Side-chain swaps in a nanobody against a bacterial anti-sigma factor antagonist

The largely helical site on this bacterial anti-sigma factor antagonist posed a problem of mixed chemistry. Leucine, valine and phenylalanine side chains lay among lysines and arginines, so a binder had to cover nonpolar surface while leaving the neighbouring positive charges either paired or exposed to water.

Target sequence: MKYDVTQKHNVTVIAPEGELDVSNVPELQQAFHQIVNDGKNKVVFDLNNVTYMDSSALGVLVSGLKELRKNNGTLKIANLSGNVERIFKLTRLIKFFETYASTDQAVMAFN

Starting nanobody (VHH) sequence: QVQLQESGGGLVQAGGSLRLSCAASGNTSNIDWFGWYRQAPGKEREFVAAIDFDDRTSYADSVKGRFTISRDNAKNTVYLQMNSLKPEDTAVYYCASNFLAYWGQGTQVTVSS

Here is the predicted structure of the unmutated complex.
């Protein structure tokens, strides 16, 4: 799985590419764990280059949110669109996550 | 691998109440999300209610104020309390878990006028 992890001010941005499914779930879960182990707790998940997410990938997002909240932080979603937005609406995950039109907006919301 | 079993459906008069249960078994240690969906004959399956790991809830507009979703984590069970039932609520009701990865077999709810 291709993904970038960058810092914008005091916020960690995860930007995966392509399809997120059971084949790359462990790698994504490890990424969240490493962020928390590095003492980071403000995370933006940038969906701009994500073309597909299945139920296991959605589970990792929820697990990541839980881990971040346990460490006095949270997870925000940026660039939710297309088929991924459809499944967020169908499951009502769109009501359970803070979502933003752009990465910059999500980062600014931590201020 | 999660198995879901609904119960509590049946025939009820308009204005009445029913409580649906959905028991989860198998690998239940990480169920962070449950949903209730329904499908009337000739219609698409539609969302009814969902509950997340923080017990935050969401409802379809058509059932808001009448239906309540809840969960009992010790029993790995999710409930749907349905009050003020209408004939339009007649459907097969399905429980789902793990963001729609697992579904129960469904339970029939029939509301007579």
């Amino acid at each position: 799985m291709k993904y970038d992890v960058t810092q914008k001010h005091n916020v960690t941005v995860i930007a995966p590419e392509g399809e997120l499914d059971v084949s790359n779930v462990p790698e994504l879960q490890q990424a969240f764990h490493q962020i928390v182990n590095d003492g980071k707790n403000k995370v933006v998940f940038d969906l701009n280059n994500v073309t597909y997410m299945d139920s296991s990938a959605l589970g990792v997002l929820v697990s990541g949110l839980k881990e971040l909240r346990k460490n006095n932080g949270t997870l925000k979603i940026a660039n939710l669109s297309g088929n991924v937005e459809r499944i967020f609406k169908l499951t009502r995950l769109i009501k359970f996550f803070e979502t933003y039109a752009s990465t910059d907006q999500a980062v600014m919301a931590f201020n | 691998q999660v198995q879901l079993q609904e119960s509590g459906g049946g025939l009820v008069q308009a204005g009445g109440s029913l409580r649906l249960s959905c028991a989860a078994s198998g690998n239940t240690s990480n169920i962070d999300w449950f949903g209730w969906y329904r499908q009337a004959p000739g219609k698409e399956r539609e969302f009814v209610a969902a509950i997340d790991f923080d017990d935050r809830t969401s409802y379809a507009d058509s059932v808001k104020g009448r239906f309540t979703i809840s969960r009992d984590n010790a029993k790995n069970t999710v409930y749907l309390q349905m009050n003020s039932l209408k004939p339009e609520d007649t459907a097969v009701y399905y429980c789902a878990s793990n963001f729609l990865a697992y579904w129960g077999q469904g339970t029939q709810v029939t509301v007579s006028s």

All structures and effects on binding described here came from computation, and none was measured in an experiment. Each candidate carried one swap in the nanobody and was compared with the parent sequence, meaning the best design up to that point. Residues were numbered sequentially along each chain, without an antibody numbering scheme.

The Asp52→Lys candidate, set against the starting sequence, was predicted to be a much weaker binder. The aspartate, in CDR2, had rested against target Phe96, whereas the lysine version could not be placed reliably on the target. Repulsion from the site's positive charges was a possible cause, but there were no dependable contacts to support that reading.

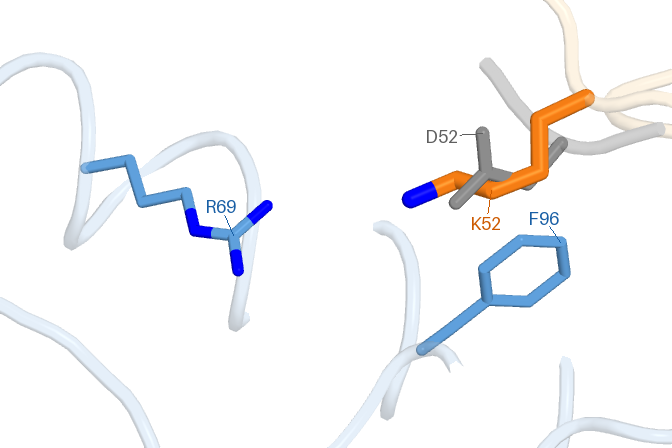
Asp52→Lys near target Arg69 and Phe96, with the old side chain in gray, the new one in orange and target residues in blue. Each close-up shows one of several predicted models, with close polar atoms joined by dashes; a bond that most other predictions lack is treated as absent in the text.

Grafting Ala50→Leu onto the parent sequence loosened its modelled grip on the target. The small CDR2 alanine had only grazed target Thr91 and Phe96, and leucine reached far enough to pack against Arg92 and Phe96. However, target Arg92 lost its packing with binder Ser58 and its hydrogen bond to the backbone of binder Tyr59. The added bulk seemed to disrupt more than it contributed.

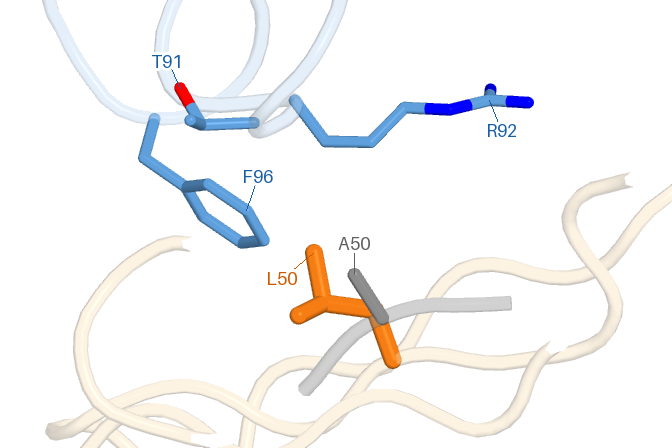
Ala50→Leu beside target Thr91, Arg92 and Phe96.

Asp32→Leu was predicted to make binding much stronger. In CDR1, the aspartate had touched target Val62 and formed a salt bridge with Lys66. Leucine gave up the bridge and lay against Val62 and Ser63. Covering this part of the helix with hydrocarbon was probably worth more than the ion pair, since a carboxylate pays heavily for shedding water. This candidate became the parent sequence.

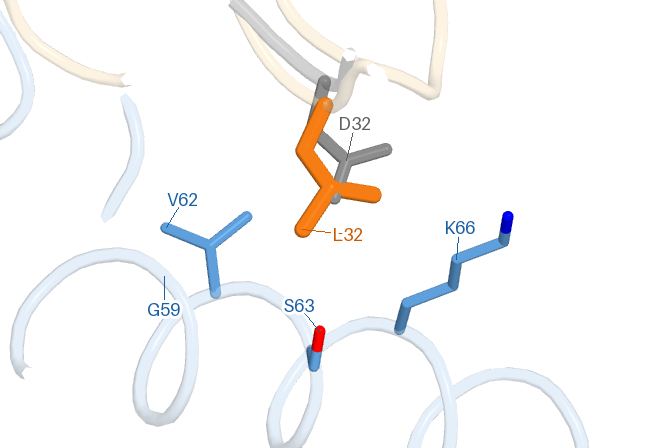
Asp32→Leu with target Gly59, Val62, Ser63 and Lys66.

The Asp52→Trp candidate was computed to be a weaker binder than its parent. Tryptophan kept the contact with target Phe96 and added Arg92. Elsewhere, binder Phe53 gained target Phe96 but lost Leu65, and binder Phe99 picked up target Thr91. The large indole may have shifted its neighbours into a poorer fit despite the added contacts.

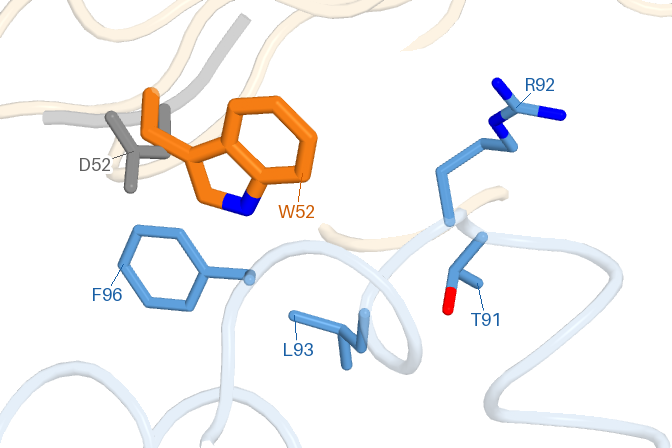
Asp52→Trp among target Thr91, Arg92, Leu93 and Phe96.

Introducing Ser58→Thr improved the parent's predicted grip. In the parent sequence, this CDR2 serine lay against target Arg92 and Lys95. Threonine held both and also reached Phe96, plausibly because it added a methyl group while keeping the hydroxyl. The swap was carried forward alongside Leu32.

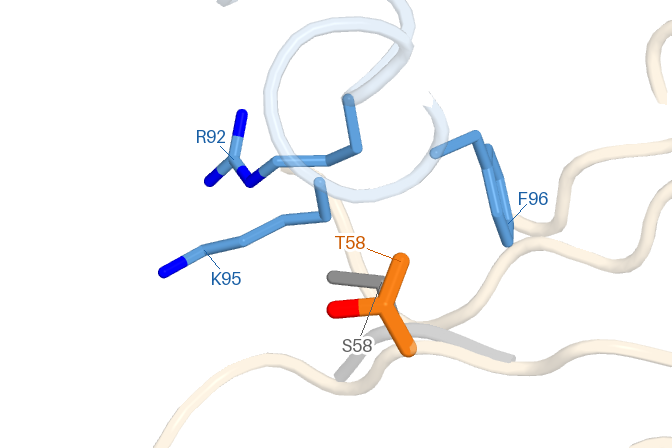
Ser58→Thr next to target Arg92, Lys95 and Phe96.

In the prediction, Leu32→Ser made binding much weaker. Where leucine had covered target Val62 and Ser63, serine only brushed Gly59 and Val62. Binder Phe99 gained target Thr91, but binder Phe53 lost target Leu65, and the salt bridge from binder Asp54 to target Arg69 disappeared. This suggested that leucine's benefit had come from its nonpolar bulk, and that simply lacking a charge was not enough.

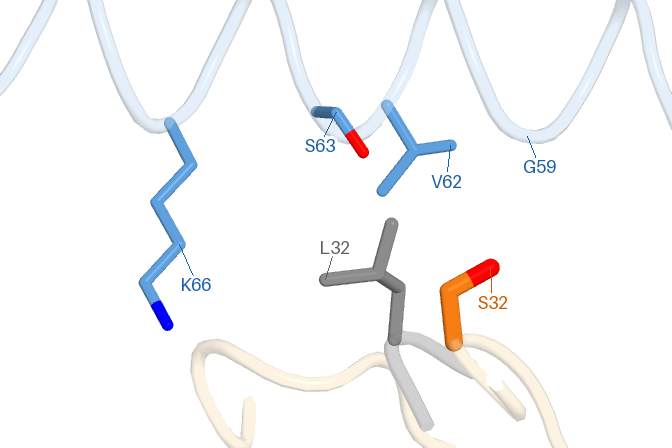
Leu32→Ser with target Gly59, Val62, Ser63 and Lys66.

Set against the parent sequence, the Phe53→Trp candidate was a much weaker binder in the model. The CDR2 phenylalanine had sat against target Val62, Leu65 and Lys66. Tryptophan retained Val62 and Lys66 but exchanged Leu65 for Leu93 and Phe97, while binder Leu32 came away from target Ser63. The larger ring apparently had to sit differently, at the expense of the existing fit along the helix.

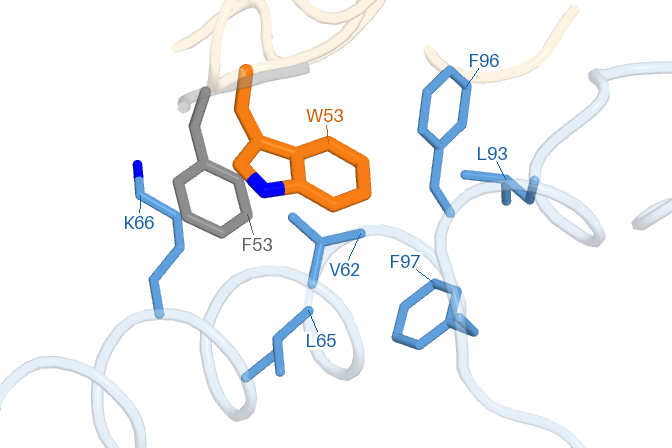
Phe53→Trp among target Val62, Leu65, Lys66, Leu93, Phe96 and Phe97.

Placing Thr58→Ile in the parent sequence loosened its computed hold. Both side chains touched target Arg92, Lys95 and Phe96, so the contacts did not explain the difference. Given that serine had also fared worse than threonine, the position may have suited a combination of modest bulk and a hydroxyl beside the charged residues.

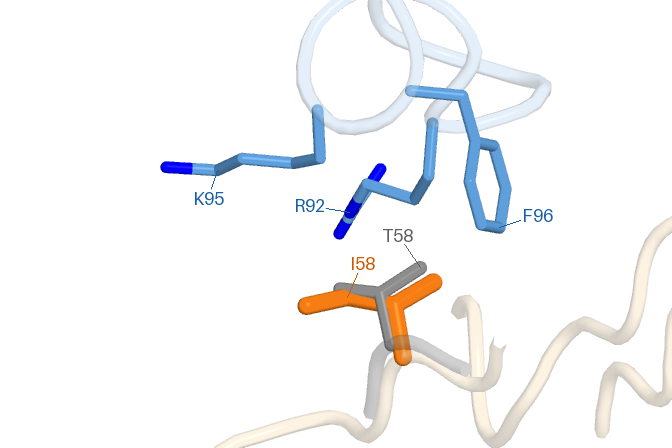
Thr58→Ile next to target Arg92, Lys95 and Phe96.

Asn30→Asp was predicted to leave binding about the same. The CDR1 asparagine had hardly met target Ser63 and Lys66, and aspartate formed a salt bridge with Lys66. At the edge of an interface, water competes well for both charges, which could explain why the new pair brought no clear gain. The parent sequence kept Asn30.

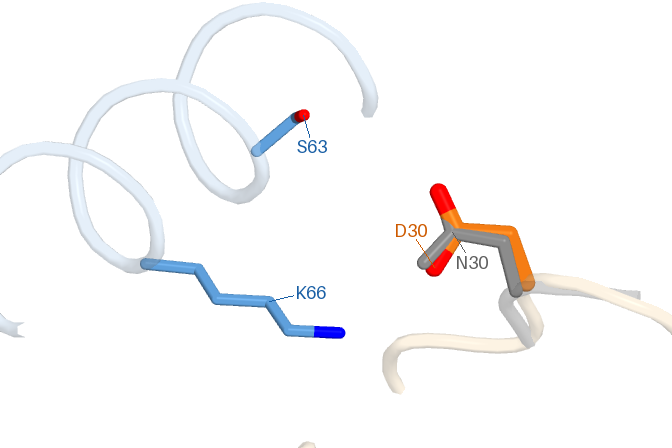
Asn30→Asp near target Ser63 and Lys66.

The Phe99→Ile candidate was modelled as a much weaker binder than the parent. The CDR3 ring had spanned target Leu58, Gly59, Val62 and Leu93. Isoleucine kept Leu58 and Leu93, added Thr91 and made a backbone hydrogen bond to target Ser55, but no longer covered Gly59 or Val62. Binder Leu32 gained target Lys66, while binder Trp33 lost its hydrogen bond to the backbone of target Thr91. A flat ring probably suited the shallow surface at the glycine better than a branched chain did.

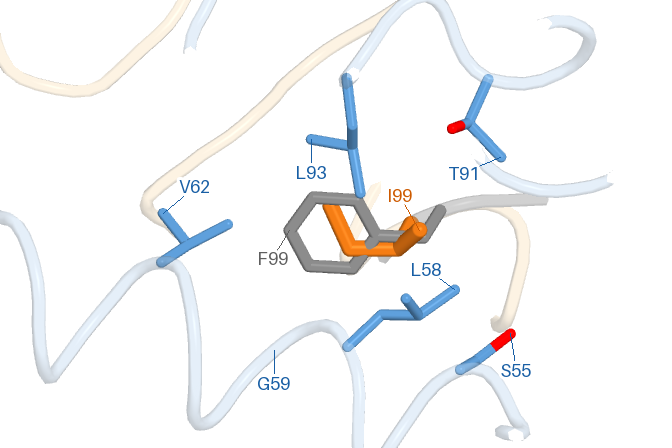
Phe99→Ile among target Ser55, Leu58, Gly59, Val62, Thr91 and Leu93.

Grafting Leu32→Asn onto the parent sequence greatly loosened its predicted grip. Asparagine still touched target Val62 and made a hydrogen bond to the backbone of Gly59, but lost Ser63. As with serine, binder Phe99 gained target Thr91 and binder Phe53 lost target Leu65. Because asparagine is close to leucine in size, the result pointed to a need for nonpolar character here.

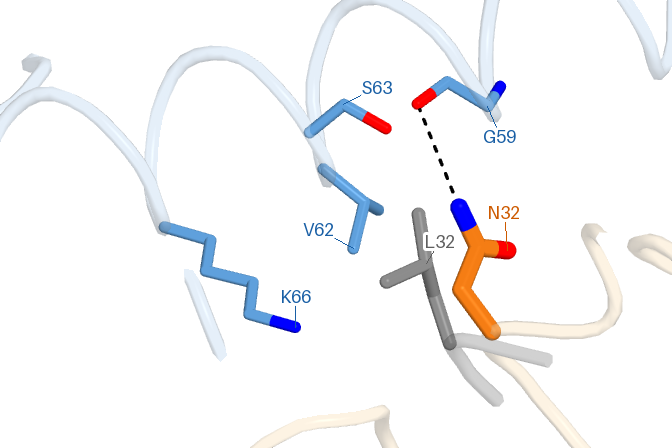
Leu32→Asn with target Gly59, Val62, Ser63 and Lys66.

By the computed estimate, Arg56→Met made binding much weaker. The CDR2 arginine had lain against target Phe96 and donated a hydrogen bond to its backbone, although it also sat close to the positive charge of target Arg69. Methionine removed that like-charge pairing and kept the packing, but could not make the hydrogen bond. The bond appeared to matter more than any repulsion.

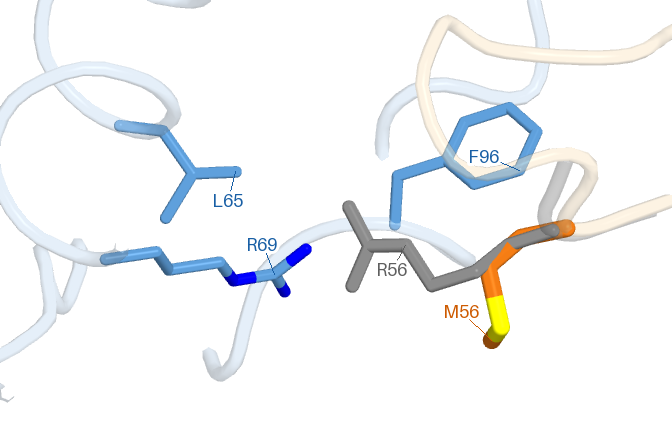
Arg56→Met near target Leu65, Arg69 and Phe96.

Compared with its parent, the Phe53→Arg candidate was predicted to bind far more weakly. Phenylalanine had covered target Val62, Leu65 and Lys66, and with arginine no trustworthy arrangement of the complex emerged. Putting a positive charge on a nonpolar patch beside a lysine was a likely liability, though this was an inference from chemistry alone.

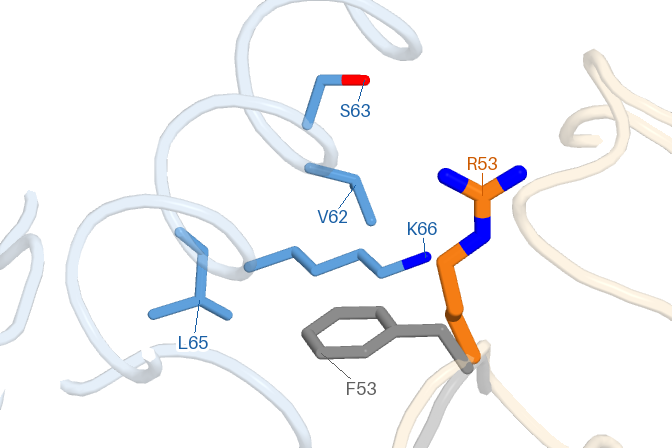
Phe53→Arg laid onto the parent's pose, with target Val62, Ser63, Leu65 and Lys66.

Adding Asp52→Leu to the parent sequence tightened its modelled grip. Leucine touched target Phe96 just as aspartate had, so no new partner accounted for the gain. A medium-sized hydrocarbon was presumably a better neighbour for the ring than charged aspartate or lysine, without the bulk of tryptophan. The swap joined Leu32 and Thr58 in the parent sequence.

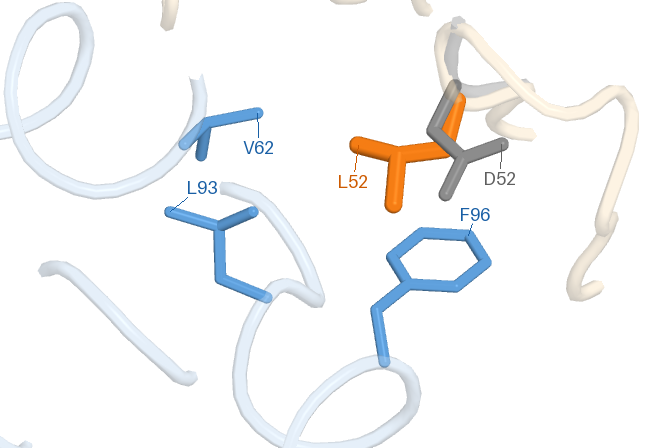
Asp52→Leu beside target Val62, Leu93 and Phe96.

Ala101→Gln made essentially no difference to predicted binding. The CDR3 alanine had scarcely reached target Ser55, whereas glutamine packed against it and formed a hydrogen bond. The cost of ordering a flexible side chain and stripping away its water may have cancelled the benefit. The swap was not kept.

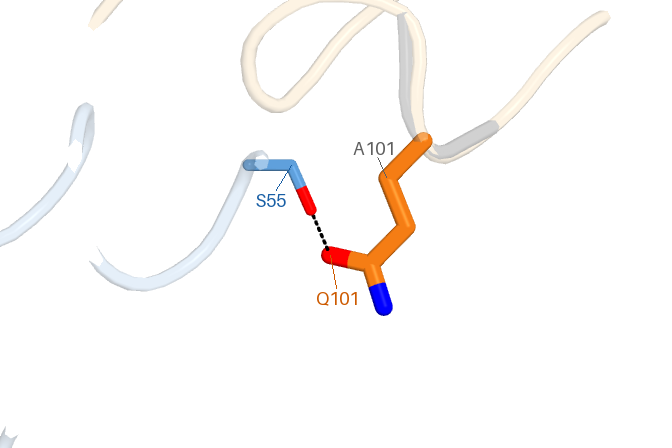
Ala101→Gln next to target Ser55.

The Leu100→His candidate was computed to be a weaker binder than the parent sequence. The CDR3 leucine had rested on target Thr91, and histidine touched both Thr91 and Leu90. The wider contact did not account for the decline, but the more polar imidazole may have been less suited to burial there.

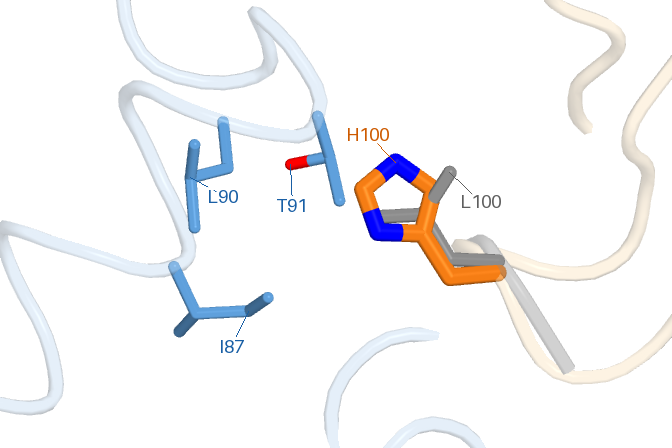
Leu100→His with target Ile87, Leu90 and Thr91.

Putting Asn30→Tyr into the parent sequence left its expected grip about unchanged. Asparagine had only skimmed target Lys66, and tyrosine found no lasting contact, although binder Asp54 gained packing against target Arg69. Together with the aspartate result, this suggested that position 30 contributed little to the interface. The swap was dropped.

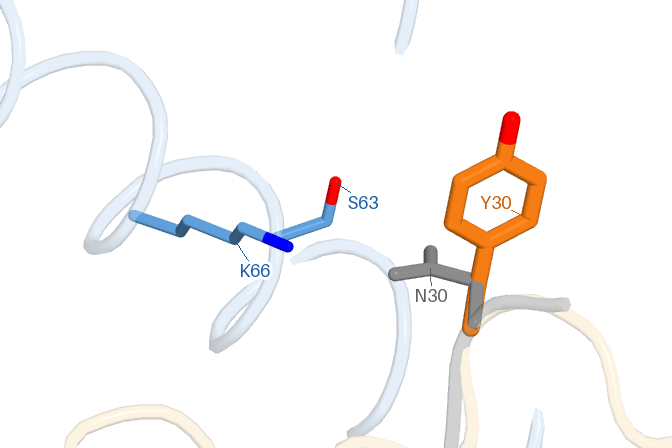
Asn30→Tyr near target Ser63 and Lys66.

The best design overall carried Asp32→Leu/Asp52→Leu/Ser58→Thr. It was predicted to bind much more strongly than the starting nanobody, and its interface was modelled with confidence.

Final sequence: QVQLQESGGGLVQAGGSLRLSCAASGNTSNILWFGWYRQAPGKEREFVAAILFDDRTTYADSVKGRFTISRDNAKNTVYLQMNSLKPEDTAVYYCASNFLAYWGQGTQVTVSS

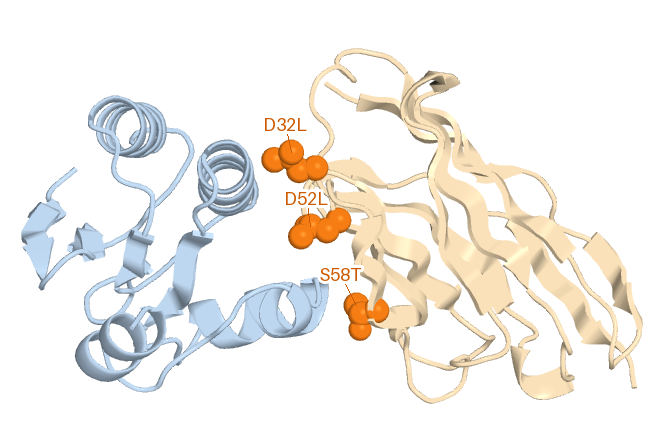
The whole final complex, with the target in pale blue, the binder in pale orange and the side chains changed from the start as orange spheres.

The predictions favored a binder that met the target's nonpolar surface with nonpolar side chains of matching size. On the binder, that meant leucine at 32 over target Val62 and Ser63, leucine at 52 against target Phe96, and phenylalanines at 53 and 99 around target Val62. Threonine suited binder position 58 better than serine or isoleucine, and leucine suited 100 better than histidine. Arginine was favored at 56, apparently for its hydrogen bond to the target backbone. The final interface also retained backbone-directed hydrogen bonds from binder Trp33 and Tyr37 to target Thr91 and Leu90, binder Phe47 against target Arg92, and the salt bridge from binder Asp54 to target Arg69, though none of these binder positions was varied.

The predictions argued against polar residues at binder position 32, positive charge or tryptophan at 52 and 53, leucine's extra bulk at 50, and isoleucine in place of the ring at 99. A new salt bridge at 30 or hydrogen bond at 101 earned little, so the favored approach was to refine the central packing while preserving the existing hydrogen bonds to the target backbone.